# Shaping a minibinder against a PqqD family chaperone

The target is an HPr-rel-A system PqqD family peptide chaperone from Photobacterium, or possibly one domain of it: MKDKRPERIELNGKFSIIHCTFKHQSRSVIYSPFTSESMLCDISVVELLERLSHADCMTGEVDSYVKKRPESALGVIKELLSMQILLPAKD

The starting binder is a 91-residue miniprotein: MVKIITEGLEVGDREVYVQVILKGDEIRVFVFLFKEDGYSKMKVIMESSNEEEVFEKLEKVAENLKDPELRREYLKLLKVLREKLEELMKQ

The binder meets a stretch of target strands bearing F22, H24, R27, V29, Y31 and S36 to L40. Binder I4, T6, Y17, I21, F30 and F32 pack against this surface, while E15 and K43 form salt bridges with target R27 and E37.

All structures here are computed, and every verdict on binding is a prediction rather than a measurement. Each design is made from the working design, the best so far, and replaces it only after a predicted gain.

## The surface around target F22, H24 and Y31

The first swap, E7F, brings a large predicted loss. The glutamate only grazes target F22, and the phenylalanine finds no steady partner. Binder M42 picks up target S38, but binder Y17 and F32 lose target V29, and binder K43 loses its salt bridge. The ring seems to disturb the fit without contributing to it.

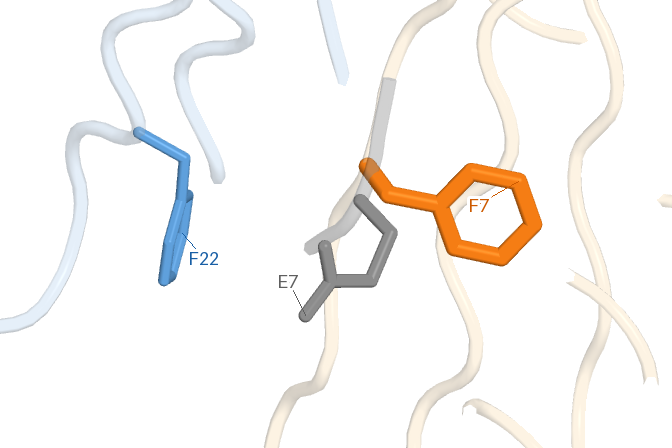
E7F near target F22, with the old side chain gray, the new one orange and target residues blue. These views use one predicted model apiece and draw its polar contacts as dashes; a bond that most other predictions lack is treated as absent in the text.

E10Y gives a predicted loss. Tyrosine packs against target H24 and Q25, which glutamate merely brushes, and the backbone of binder G8 gains a hydrogen bond to H24. However, binder Y17 loses target F22 and V29, suggesting that the added contact at the edge costs packing in the middle.

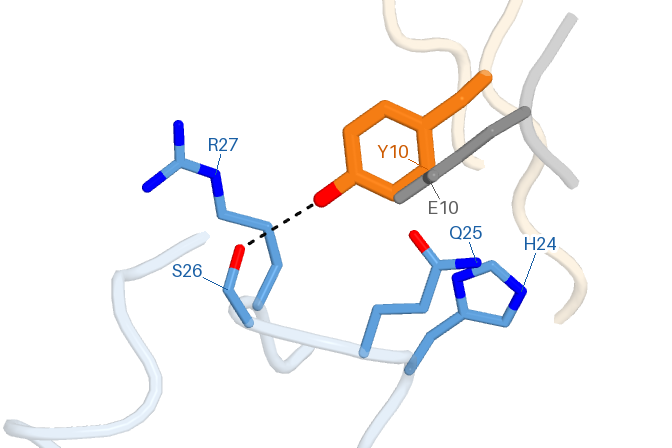
E10Y beside target H24, Q25, S26 and R27.

With I21S, the predicted loss is large. Isoleucine rests on target Y31, while the small, polar serine makes no steady contact. Uncovering that aromatic ring probably hurts, and binder Y17 and K43 also shed contacts.

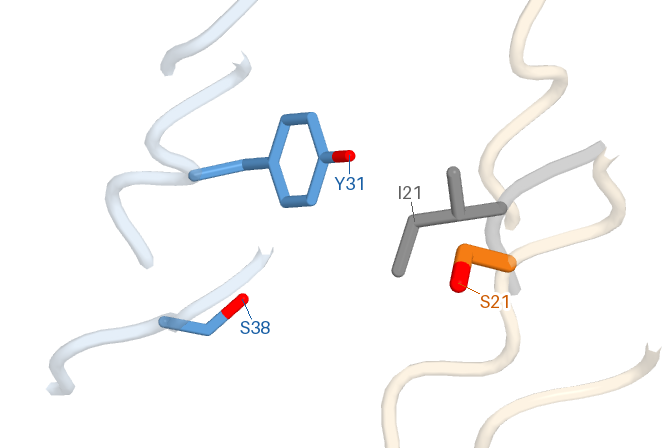
I21S with target Y31 and S38.

E10R also produces a large predicted loss. A side chain that scarcely touches the target becomes a positive charge close to target R27, so repulsion is a likely cause. Binder K41 gains a salt bridge to target E79, but binder K43 loses its bonds to target E37 and S38.

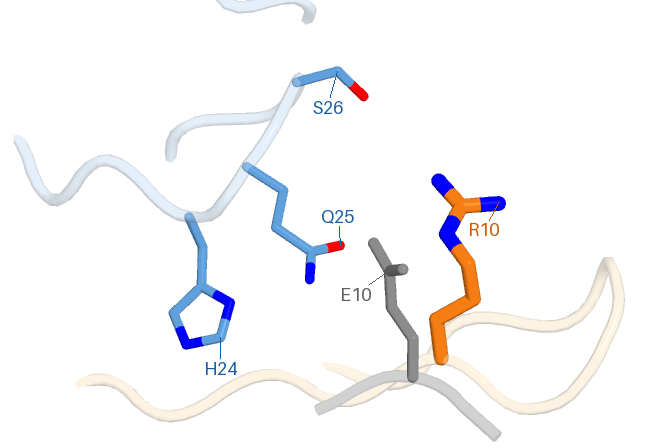
E10R near target H24, Q25 and S26.

## The interface margins and the binder loop at position 34

K23E yields a predicted gain and becomes the working design. Neither side chain holds a steady target contact, so the effect looks indirect. Binder Y39 now packs on target E79, and binder K41 forms a salt bridge with target E37, while binder R28, F32 and K43 each give up a contact.

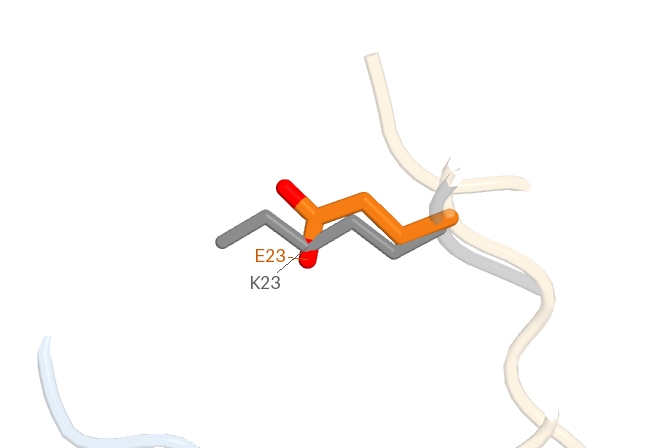
K23E, with no target residue close enough to be drawn.

Together, G8P and F34W give a predicted gain, and both are carried forward. Proline packs on target F22 and H24, which glycine only skims. Tryptophan keeps the phenylalanine's contacts with target R27 and L40, and its larger ring also reaches C41. Binder F32 regains target V29. Both swaps add nonpolar contact, so neither can take the credit alone.

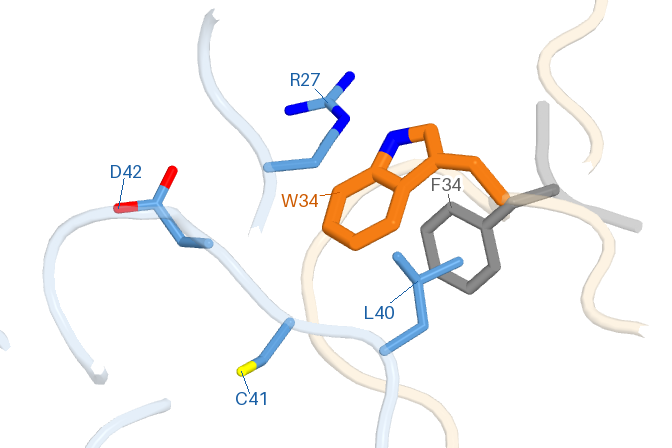
F34W among target R27, L40, C41 and D42.

## The strand face and target R27

I4L leads to a predicted loss. Leucine packs on target C20 and Y31 just as isoleucine does, although binder E15 stops packing on target R27. The local contacts do not explain this result, but isoleucine's branch near the backbone may suit the strand better.

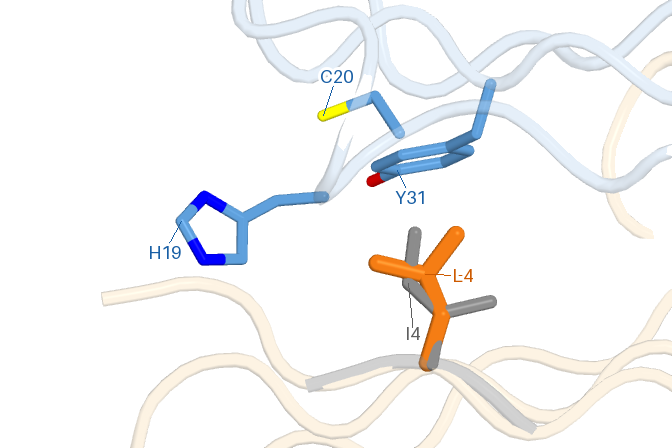
I4L beside target H19, C20 and Y31.

The predicted loss from E15D is large. Aspartate keeps the salt bridge with target R27 but, being one carbon shorter, no longer packs against it. A new hydrogen bond from binder Y17 to target H24 does not compensate. Charge alone appears insufficient here.

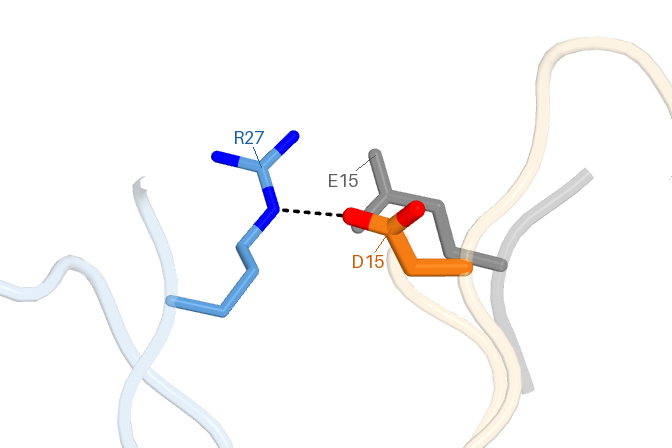
E15D facing target R27.

Y17A causes a large predicted loss. Tyrosine spans target F22, H24, R27, V29 and L40, whereas alanine holds none of them. Binder E15 also loses target R27 entirely, and binder T6 loses target V29. Despite a few new contacts elsewhere, the ring seems necessary both to fill the center and to position its neighbors.

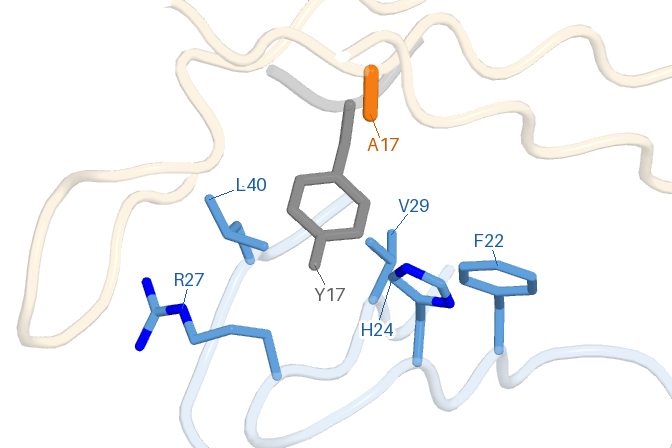
Y17A amid target F22, H24, R27, V29 and L40.

Pairing P8N with K41N results in a predicted loss. N8 packs on and hydrogen-bonds to target H24 but gives up the proline's contact with F22. N41 keeps nothing of the lysine's network, which includes salt bridges to target E37 and E79, a hydrogen bond to S82 and packing on M39 and M83. Either swap could be responsible.

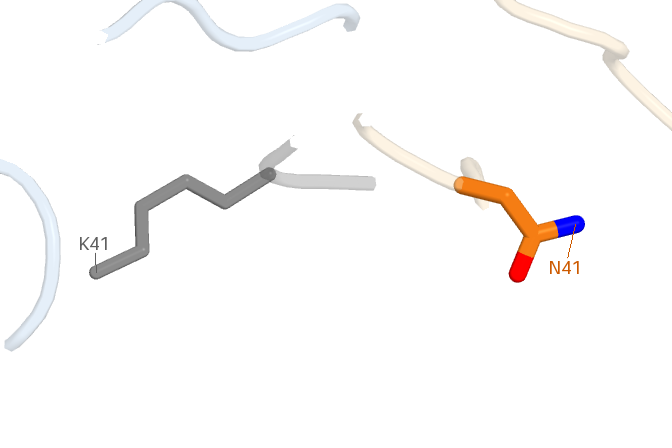
K41N, with the old binder laid onto the new pose and no target residue close enough to be drawn.

E10M leaves predicted binding about the same. In the working design, the glutamate hydrogen-bonds to target H24. Methionine packs against that histidine instead, and binder V2 slips off target Y31. This position apparently accepts a flexible, uncharged chain in place of the acid.

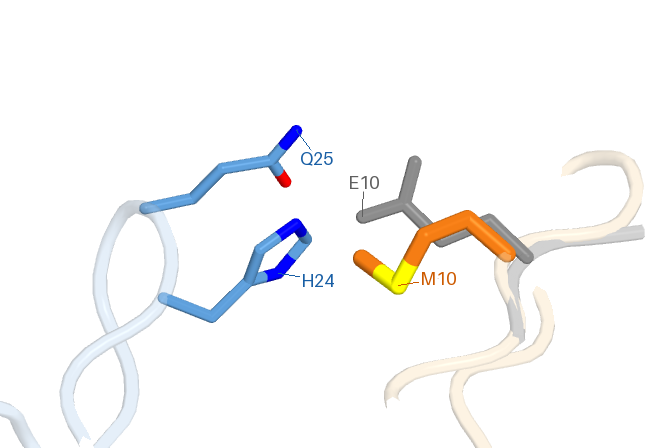
E10M next to target H24 and Q25.

For E15L, the outcome is a predicted loss. Leucine retains the packing on target R27 but cannot form the salt bridge, and binder P8 loses target F22. Read alongside E15D, this suggests that glutamate suits the arginine by supplying both reach and negative charge.

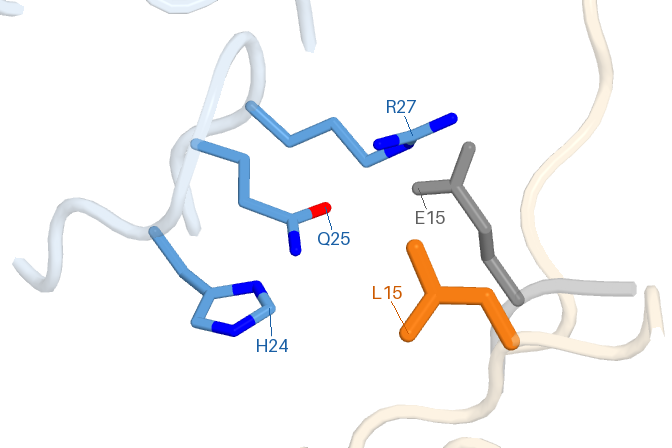
E15L with target H24, Q25 and R27.

Combining E15K and F32Y brings a large predicted loss. K15 abandons target R27, whose charge it now shares, and only brushes Q25. Y32 adds a hydrogen bond to target S38 but drops M39, while binder T6, P8 and W34 each lose a packing partner. The other swaps at position 15 make the lysine a suspect, though the tyrosine's share remains unknown.

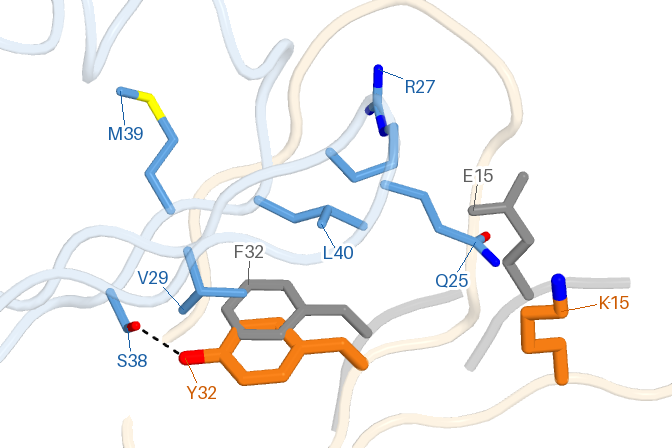
F32Y and E15K with target Q25, R27, V29, S38, M39 and L40.

## Target S36 to C41 and the neighboring helix

K41V makes no appreciable difference to predicted binding. The lysine's salt bridges to target E37 and E79 vanish along with its other contacts, and valine replaces none of them. Exposed ion pairs compete with water and may contribute little. This hints that P8N matters more in the earlier pair, although asparagine need not behave like valine.

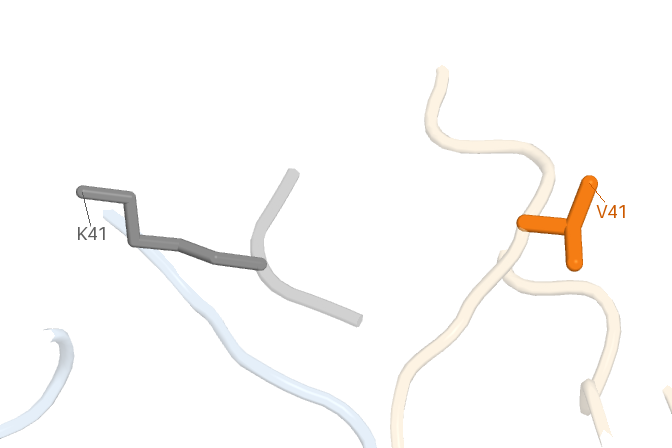
K41V, with the old binder overlaid on the new pose and no target residue near enough to show.

V44P delivers a predicted gain and joins the working design. Valine has no steady target contact, and proline only grazes target S36, too little to explain the result. Proline may stiffen this binder loop just beyond the strand that pairs with the target's backbone.

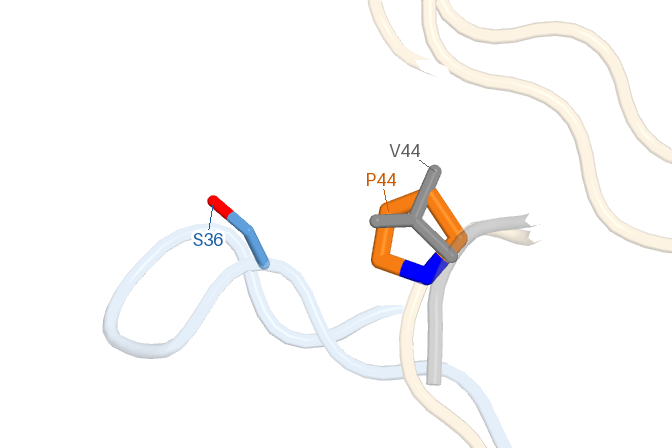
V44P near target S36.

P8H with Y39R comes out as a predicted loss. H8, like N8 before it, hydrogen-bonds to target H24 and loses F22, and again binder T6 loses target V29 and binder Y17 loses target H24. R39 keeps the tyrosine's contacts with target M39, G75 and V76 but drops C41 and E79. Packing thins at both positions, and their effects cannot be separated.

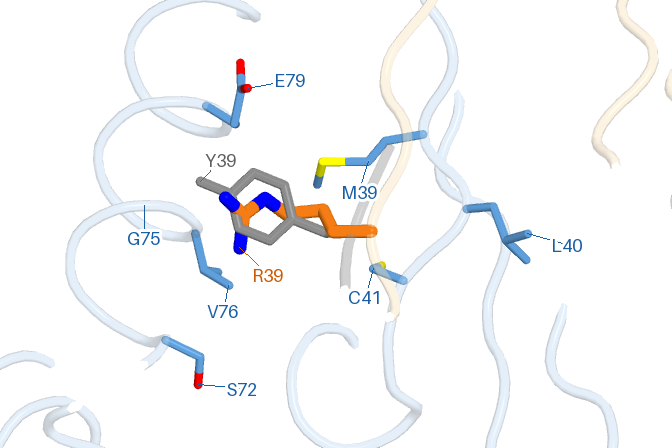
Y39R among target M39, L40, C41, S72, G75, V76 and E79.

## Around target Y31 and L40

After E23T, predicted binding is essentially unchanged. Glutamate lightly touches target Y31, and threonine has no steady contact. The earlier gain at this position may therefore owe more to removing lysine than to adding a negative charge.

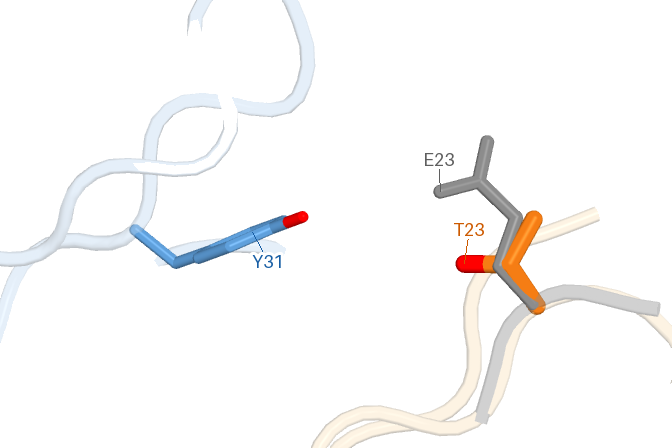
E23T near target Y31.

F30V and W34Y together give a predicted loss. V30 keeps target S38 but loses the phenylalanine's packing on Y31 and E37. Y34 packs on and hydrogen-bonds to target R27, yet no longer reaches L40 or C41. Both side chains shrink, so reduced coverage is a plausible cause, with neither swap singled out.

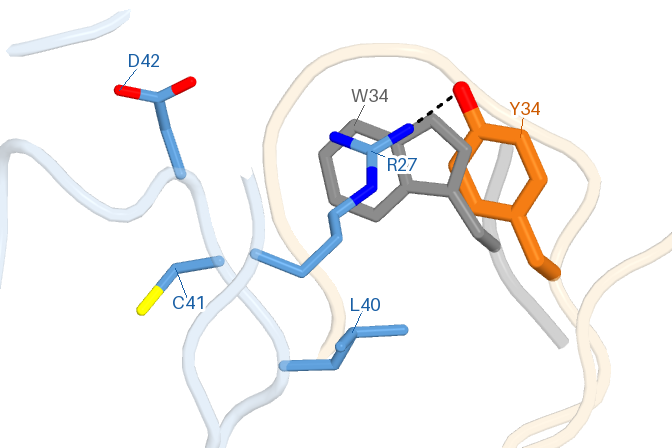
W34Y beside target R27, L40, C41 and D42.

## The whole interface

The best design carries G8P, K23E, F34W and V44P, a large predicted gain over the start, and its interface is modelled with confidence.

Its sequence is: MVKIITEPLEVGDREVYVQVILEGDEIRVFVFLWKEDGYSKMKPIMESSNEEEVFEKLEKVAENLKDPELRREYLKLLKVLREKLEELMKQ

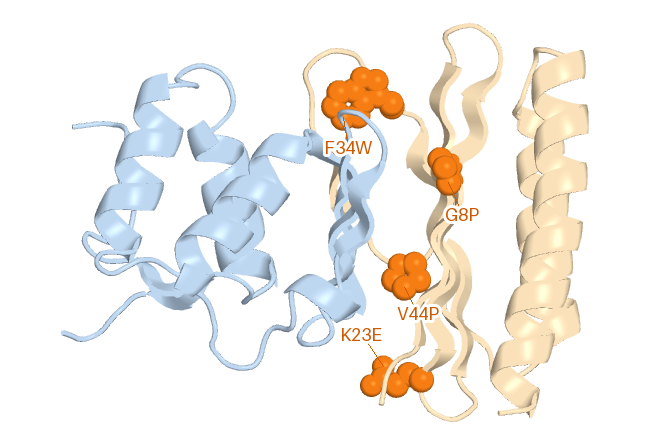
The final complex, with the target pale blue, the binder pale orange and side chains that differ from the start as orange spheres.

The predictions favor broad nonpolar coverage of the target's strands. Binder Y17 supplies the central ring, I21 covers target Y31, and position 4 prefers isoleucine to leucine. Target R27 is best met by glutamate at binder position 15, which provides both packing and a salt bridge.

Proline at binder position 8 and large aromatics at 30, 32, 34 and 39 extend that coverage, though the evidence for them comes only from paired swaps. The backbones of binder S40 and M42 hydrogen-bond to target L40 and S38, and proline is favored in the loop at binder position 44. Binder positions 10, 23 and 41 have some freedom, accepting methionine, threonine and valine respectively.

The predictions argue against positive charge near target R27, aromatic rings at binder positions 7 and 10, lysine at 23, and small side chains at 17 or 21. They also caution against trading packing for a hydrogen bond, an exchange that repeatedly accompanies a predicted loss on this surface.